The binder covers a largely helical surface of a DUF2384 domain-containing protein from Colwellia, where aromatic and aliphatic side chains lie alongside a few charged residues and a loop with exposed backbone. The binder is a nanobody, and all three of its CDR loops reach this surface. However plausible they look, the structures and binding effects described here are computed, not measured.

Target sequence: MKNDTERLAAITKAAQAFFVNDNKAAKRWLNHPVRGLDNKRPIDMINTDENASIVLNLIGCLDHGMFV

Starting nanobody: QVQLQESGGGLVQPGGSLRLSCAASGLTDSIIFVGWFRQAPGKEREFVAMINRYKGRTDYADSVKGRFTISRDNGKNTVYLQMDSLKPEDTAVYYCAAIGMRDVGFNLRESFSSWGQGTQVTVSS

Modelled complex:
């Protein structure tokens, strides 16, 4: 069972890994609107498991240059 | 804003090699991906290759796999496309392109938002 704190932690960890521990870049990305998230901020998508999964899936696509 | 400048195009015989360069300037900290596209006369622009600036992972169009190599120069804002075993079908204008932090989406090949002016590559006898 996840809550907002756990969802935020998961998303933050994934962004930090993508940016190779450039935590300033990860923080900027988390806190600004992203076109692929319908112009929502990743930080604003921690309110449900569904929204958090969308953010995590996008980060996964960025890591591998993959589809969906 | 990001500015991209290609160089290294030219005329080469079939089987030959060229190395293209893409120099990025401006607000380059926002760039996440750099890639190469090409457009032959009368054809749609097509994806060639891309590289992730942070992890260095690469992706290639099937038509160039094994012949082209995309790479990045550490400490510089420059991306290269090494083109080996060139064929007449590789003749095109080659464009460098970039995806910024705000522009990422689930279809990365359609997320490129910054473009260079292009460099001509001609493969002919």
């Amino acid at each position: 069972m996840k809550n907002d704190t756990e969802r935020l932690a998961a998303i933050t960890k994934a962004a930090q890994a993508f940016f190779v521990n450039d935590n300033k870049a990860a923080k900027r990305w988390l806190n600004h609107p992203v076109r692929g998230l319908d112009n929502k901020r990743p930080i604003d998508m921690i309110n449900t498991d569904e929204n958090a999964s969308i953010v995590l899936n996008l980060i996964g696509c960025l890591d591998h240059g993959m589809f969906v | 804003q990001v500015q991209l400048q290609e160089s290294g195009g030219g005329l080469v015989q079939p089987g030959g090699s060229l190395r293209l360069s893409c120099a990025a300037s401006g607000l380059t900290d926002s760039i996440i991906f750099v890639g190469w596209f090409r457009q032959a006369p009368g054809k749609e622009r097509e994806f060639v290759a891309m590289i992730n600036r942070y992890k260095g992972r690469t992706d290639y169009a099937d038509s160039v796999k094994g012949r082209f190599t995309i790479s990045r120069d550490n400490g510089k804002n420059t991306v290269y496309l090494q083109m080996d075993s060139l064929k007449p079908e590789d003749t095109a204008v080659y464009y460098c392109a970039a995806i910024g932090m705000r522009d990422v989406g689930f279809n990365l090949r359609e997320s490129f938002s910054s473009w260079g002016q292009g460099t001509q590559v001609t493969v002919s006898s």

Numbering runs sequentially along each chain, not by an antibody scheme. Residues belong to the binder unless marked as the target's. Each mutant is built on the current lead, initially the starting nanobody.

## Mutant 1: G105L+F106L

In CDR3, G105 grazes target G36, L58 and L62, while F106 rests on target I54, N57, L58 and C61, all helical. As far as predicted binding goes, G105L+F106L is detrimental, and the lead stays. L105 reaches target R35, but L106 keeps only target L58, so leucine probably covers too little of the helix.

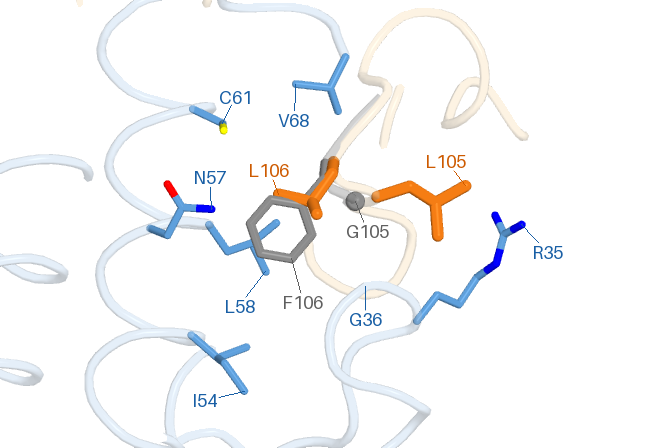
G105L and F106L near target R35, G36, I54, N57, L58 and C61, with old side chains gray, new ones orange and target residues blue. The close-ups each come from a single predicted structure, whose polar contacts are dashed; some don't hold up in repeat predictions, and the text doesn't count them.

## Mutant 2: I32M+G105Y

I32 in CDR1 lies against target F18 and F19, and G105 makes only glancing contacts. The modeled complex suggests that I32M+G105Y leaves binding about the same, so neither replacement is kept. M32 meets the same rings, and Y105 leans on target R35 and G36. Such gains may be offset elsewhere, as V104 loses target W29.

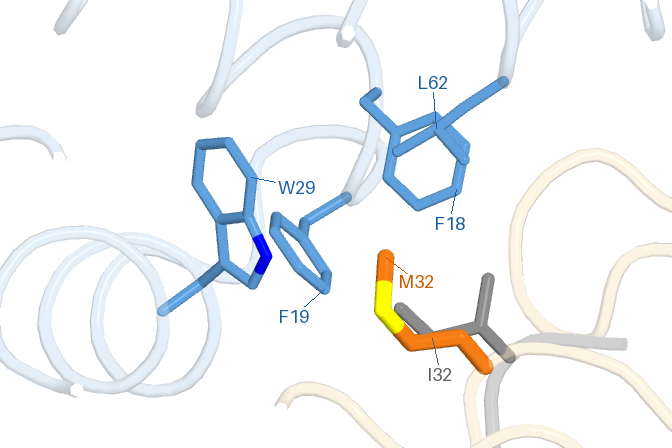
I32M beside target F18, F19, W29 and L62.

## Mutant 3: R102K+V104A

In CDR3, R102 touches target H32, and V104 touches target W29 and L62. Their backbones hydrogen-bond to those of target R35 and G36, respectively. Grafting R102K+V104A onto the current lead improves its predicted grip, making this the new lead. Both backbone bonds survive, although the contacts with target H32 and W29 go. Smaller side chains may let the two loops pair more comfortably, but neither replacement can be credited alone.

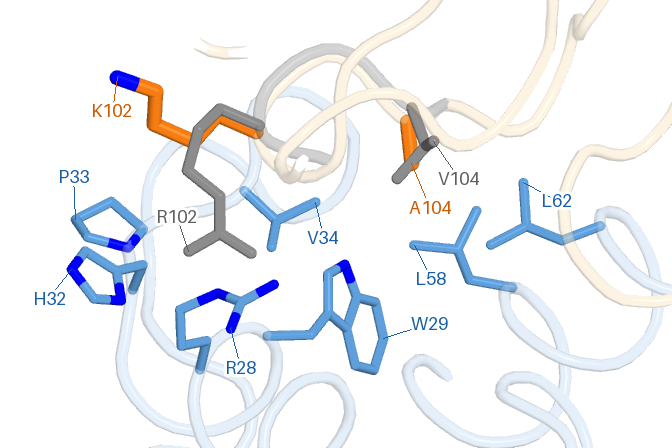
R102K and V104A with target W29, H32, P33, V34 and L62.

## Mutant 4: I32V+F106W

I32 contacts target F18 and F19, and F106 spans the target helix from I54 to C61. With I32V+F106W, the binder is expected to bind far less strongly, and the pair is dropped. V32 loses target F18. W106 gives up target I54 and hydrogen-bonds to the backbone of target G36, while A104 loses its own bond to that residue. The larger ring may be disturbing the loop pairing.

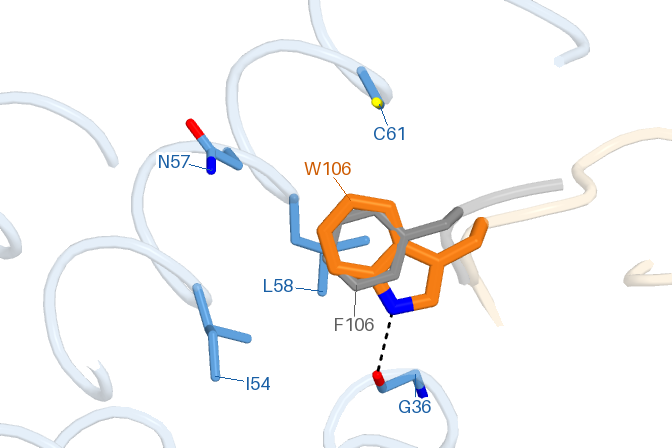
F106W among target G36, I54, N57, L58 and C61.

## Mutant 5: K55N+F106I

K55 in CDR2 touches target F18 and forms a salt bridge with target D63, while F106 sits on the target helix. For K55N+F106I, the computed consequence is much worse binding, and the lead stands. N55 offers target D63 only a hydrogen bond, and I106 merely brushes target L58, C61 and M66. Losing the charge pair and the ring's packing could both contribute.

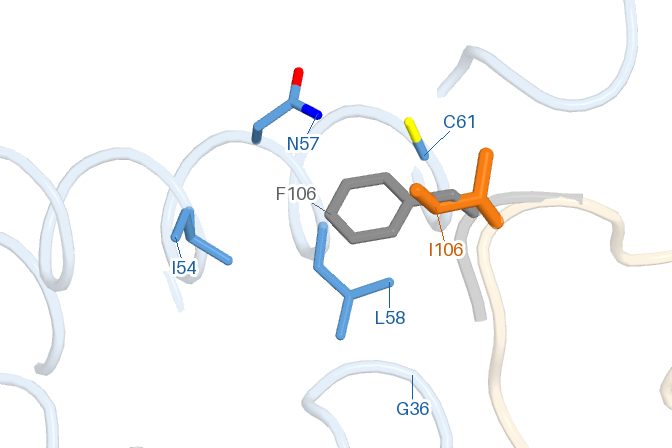
F106I with target G36, I54, N57, L58 and C61.

## Mutant 6: N52S+M101E

N52 in CDR2 touches target F18. M101 in CDR3 lies against target F19, A25, R28 and W29, with a backbone hydrogen bond to the last. Status of N52S+M101E: predicted affinity improves, and both replacements enter the lead. S52 has no lasting contact, whereas E101 keeps the backbone bond and forms a salt bridge with target R28. That charge pair plausibly outweighs the lost packing, though its effect is not isolated.

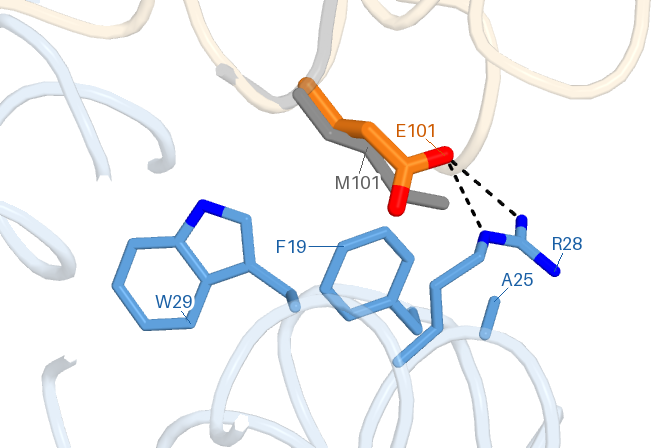
M101E beside target F19, A25, R28 and W29.

## Mutant 7: D103W+F106I

D103 in CDR3 forms a salt bridge with target R35, and F106 now covers target I54, N57 and L58. For modeled binding, D103W+F106I is strongly detrimental and is not carried forward. W103 lies against target R35 without complementing its charge, and I106 holds only target C61. Both isoleucine mutants fare badly, suggesting that this branched chain cannot stand in for the flat ring.

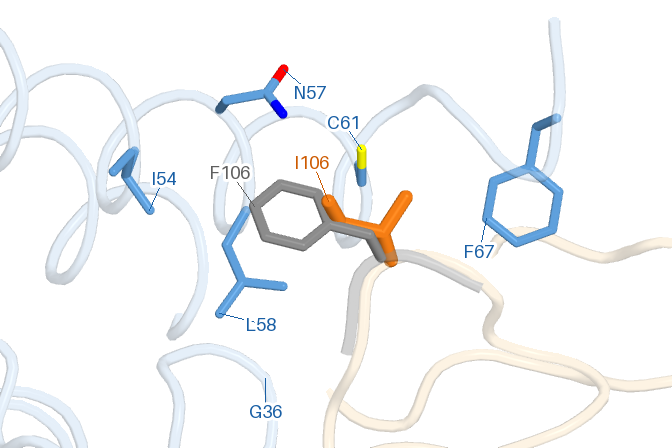
F106I near target I54, N57, L58, C61 and F67.

## Mutant 8: F33I+R57Q

F33 in CDR1 contacts target L62. R57 in CDR2 lies along target D63 and H64 and hydrogen-bonds to the former's backbone. The model suggests that F33I+R57Q loosens binding, so the lead is unchanged. Both new side chains scarcely reach those partners, and the hydrogen bond is gone. They are probably too short for these positions.

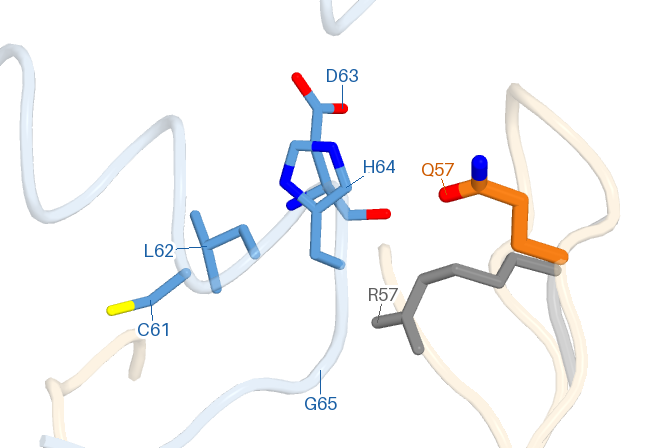
R57Q beside target L62, D63, H64 and G65.

## Mutant 9: E101P+F106G

E101 pairs with target R28, and F106 covers target I54, N57 and L58. Putting E101P+F106G into the current lead greatly loosens its predicted grip, and the mutant is set aside. P101 touches target W29 and keeps the backbone bond to it but has no salt bridge, while G106 makes no stable contact. Removing two anchors together likely explains the size of the loss.

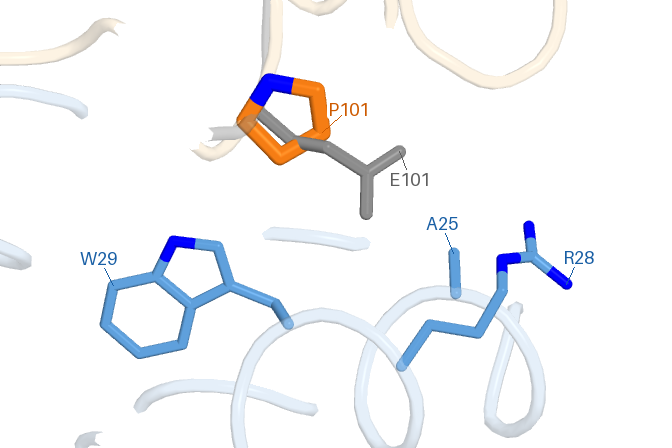
E101P with target A25, R28 and W29.

## Mutant 10: K102A+F106R

K102 pairs backbone to backbone with target R35, while F106 lies on the target helix. Edited by K102A+F106R, the binder is predicted to bind less strongly, so neither is adopted. A102 preserves the backbone bond, but R106 finds no steady partner. A charged, flexible side chain seems poorly suited to this mostly nonpolar patch.

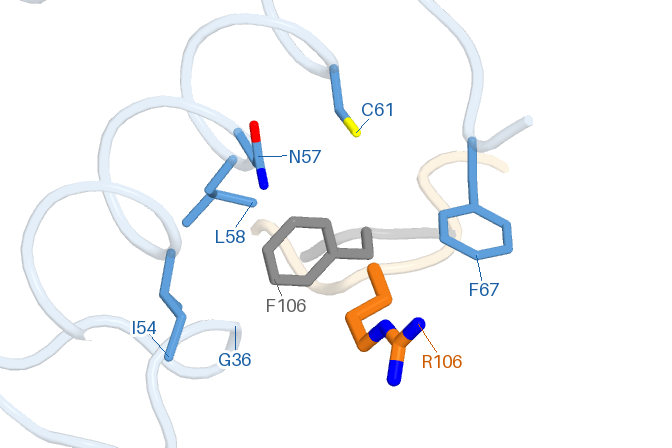
F106R near target I54, N57, L58 and C61.

## Mutant 11: E101I+F106V

E101 supplies the salt bridge to target R28, and F106 meets target I54, N57 and L58. With E101I+F106V, computed binding worsens sharply, and the lead remains. I101 recovers methionine-like packing on target F19, A25 and W29 but lacks the charge, and V106 reaches only target C61. The restored packing apparently cannot make up for these losses.

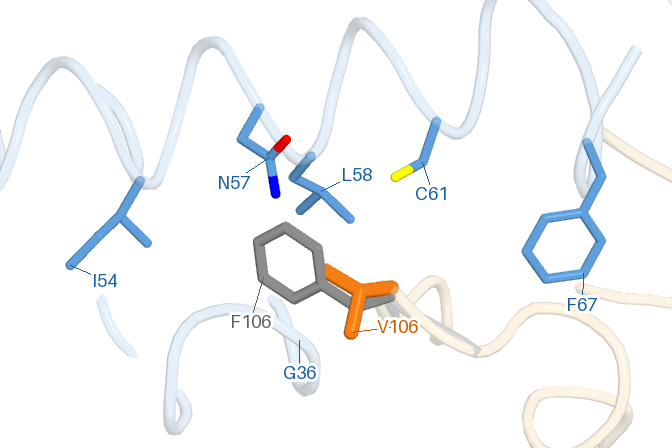
F106V among target I54, N57, L58 and C61.

## Mutant 12: S30L+G100L

Neither S30 in CDR1 nor G100 in CDR3 touches the target consistently. Status of S30L+G100L: predicted affinity rises, and this becomes the current lead. L30 settles against target R28, and both I32 and E101 gain contact with target F19. L100 has no steady target contact, so any contribution from it is presumably indirect, perhaps through the shape of CDR3.

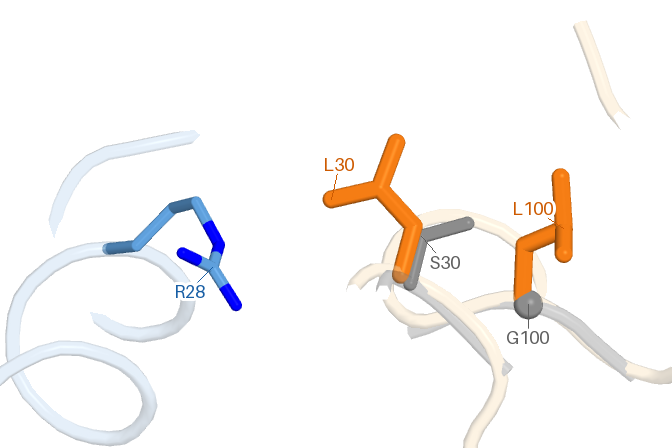
S30L and G100L with target R28.

## Mutant 13: T28I+S113D

T28 in CDR1 and S113 in CDR3 also lack stable target contacts. As far as predicted binding goes, T28I+S113D is roughly neutral and is not retained. I28 stays off the target, while D113 forms a salt bridge with target R35. K102 now sits close to that same arginine, and repulsion between them may cancel the benefit.

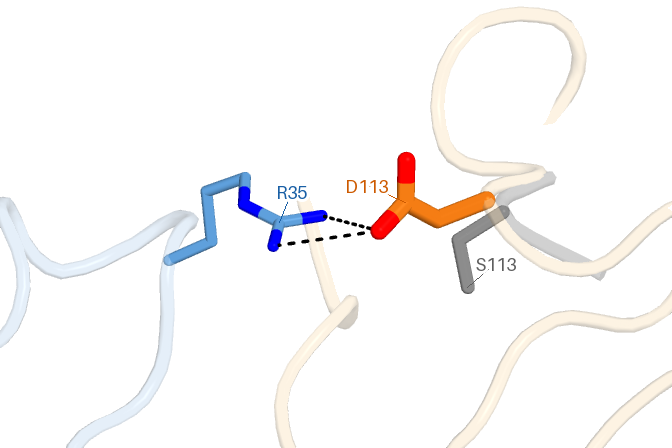
S113D beside target R35.

## Mutant 14: L30P+K102R

L30 leans on target R28, and K102 bonds to the backbone of target R35. The modeled complex suggests that L30P+K102R weakens binding, and the lead is kept. Both interactions persist, so the local contacts do not explain the result. Elsewhere I32, F33 and L108 lose target F19, F18 and L62, respectively, while contacts appear at target F67, hinting that the binder shifts.

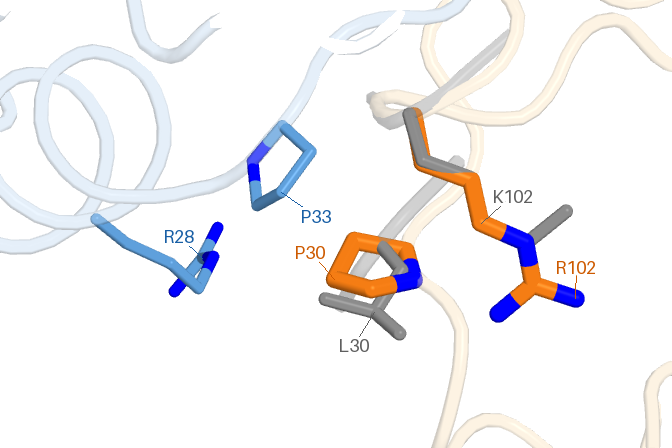
L30P and K102R with target R28 and P33.

## Mutant 15: Y54F+A104L

Y54 in CDR2 rests on target F19. A104 touches target L62 and bonds to the backbone of target G36. Grafting Y54F+A104L onto the current lead loosens its modeled grip severely, and both are discarded. Yet F54 adds target V20 and D22, and L104 adds target W29 with its backbone bond intact. E101 loses target W29, so crowding by leucine is one possibility, though the missing tyrosine hydroxyl could also matter.

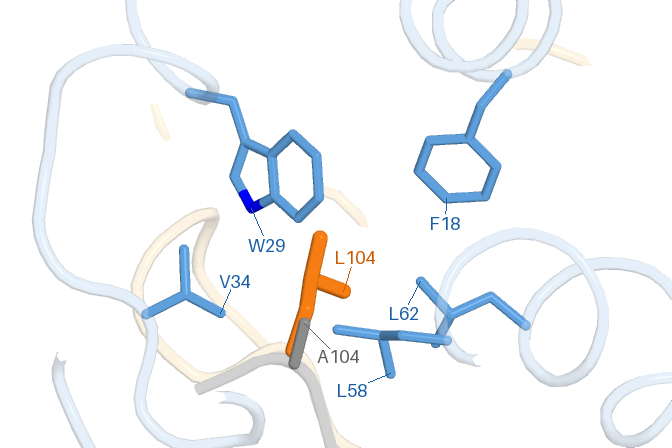
A104L among target F18, W29, V34, L58 and L62.

## Mutant 16: D103Y+F106M

In this lead D103 only skims target R35, while F106 covers target I54, N57 and L58. A binder carrying D103Y+F106M is expected to bind less strongly, so the lead stays. Y103 lies against target R35, and M106 follows target N57, L58 and C61 but misses target I54. I32 and E101 also lose target F19. Flexible methionine may be only a partial substitute for the ring.

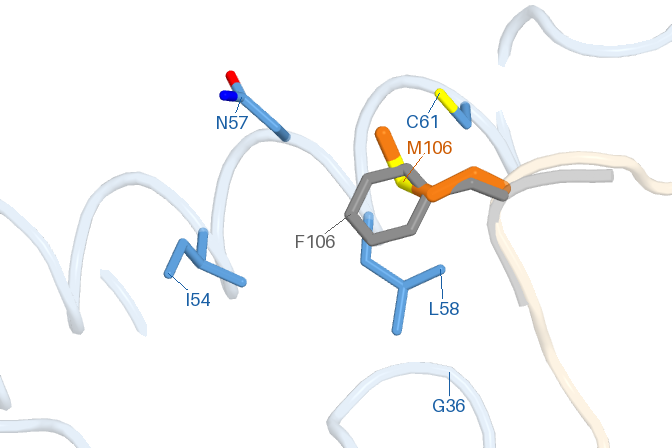
F106M with target G36, I54, N57, L58 and C61.

## Mutant 17: I32V+F106N

I32 bridges target F18 and F19, and F106 occupies its patch on the target helix. The predicted consequence of I32V+F106N is poorer binding, and neither is kept. V32 retains only target F18, and N106 touches only target C61. Both replacements remove nonpolar surface, which probably accounts for the decline.

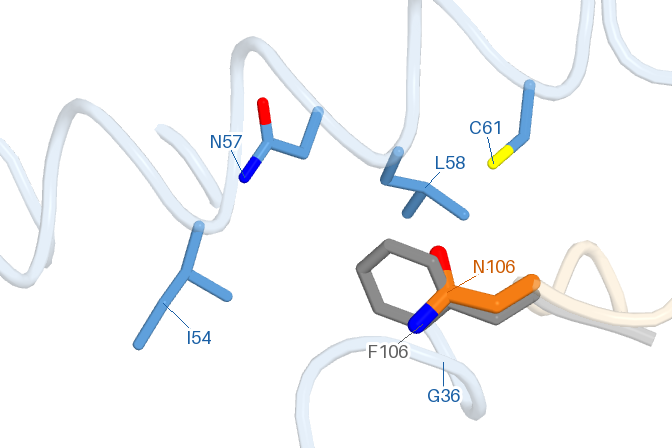
F106N near target G36, I54, N57, L58 and C61.

## Mutant 18: I32V+K102R

I32 touches target F18 and F19, and K102 pairs with the backbone of target R35. Status of I32V+K102R: computed affinity falls below that of the current lead, which stands. R102 keeps the backbone bond and adds nothing, while V32 and E101 both lose target F19. Valine seems too short to span both rings, although a cost from arginine cannot be excluded.

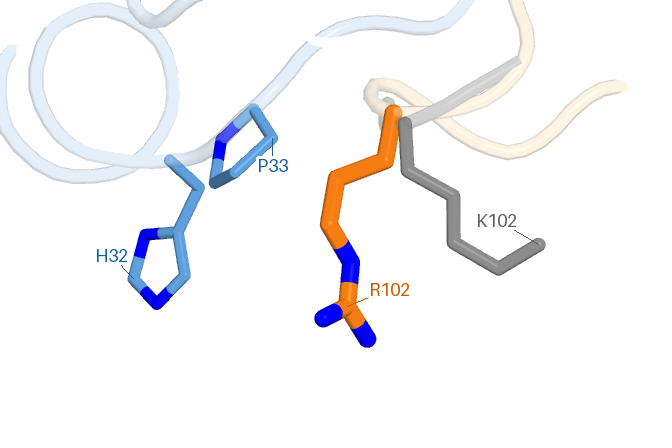
K102R beside target H32 and P33.

## Mutant 19: L30S+A104V

These replacements restore starting residues where L30 contacts target R28 and A104 contacts target G36 and L62. In terms of predicted binding, L30S+A104V is detrimental and is not adopted. S30 lets go of target R28, and V104 regains target W29 while E101 loses target F19. Lost packing at position 30 and extra bulk at 104 are both plausible causes.

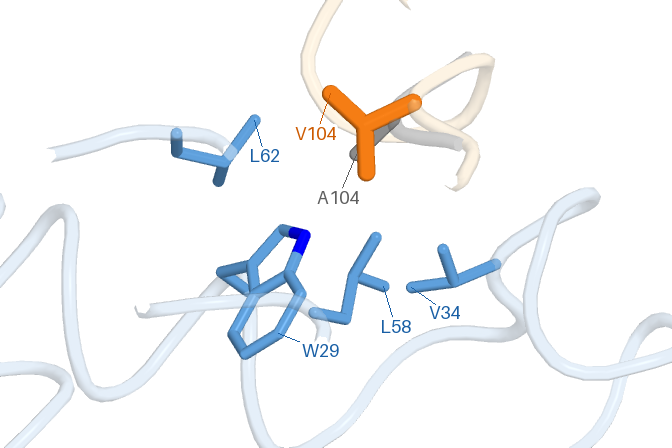
A104V among target W29, V34, L58 and L62.

## What this target wants from a binder

The best design overall is mutant 12, which carries S30L+N52S+G100L+M101E+R102K+V104A. It is predicted to bind far better than the starting nanobody, and its interface is modeled with confidence.

Final sequence: QVQLQESGGGLVQPGGSLRLSCAASGLTDLIIFVGWFRQAPGKEREFVAMISRYKGRTDYADSVKGRFTISRDNGKNTVYLQMDSLKPEDTAVYYCAAILEKDAGFNLRESFSSWGQGTQVTVSS

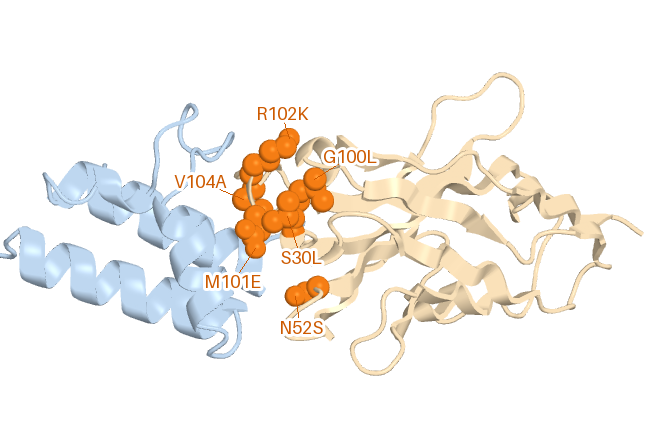
The final complex, with the target pale blue, the binder pale orange and the side chains that differ from the start as orange spheres.

The predictions favor a CDR3 that pairs its backbone with target R35 and G36 through positions 102 and 104, and lays phenylalanine 106 across target I54, N57 and L58. Every mutant that replaces F106 fares worse, whether the substitute is smaller, larger, polar or charged. The preferred neighbors are a small alanine at 104, lysine at 102 and a glutamate at 101 that can pair with target R28.

Around that core, the models favor leucine 30 against target R28, isoleucine 32 across target F18 and F19, and the aromatic F33 and Y54 on target L62 and F19, respectively. The long, basic K55 and R57 suit the side chain and backbone of target D63.

The predictions argue against shortening these contacting side chains, removing the charge pairs at 55 and 101, or enlarging position 104, even when that adds contacts. Because the replacements all come in pairs, each single-position preference is an inference, best supported at 106.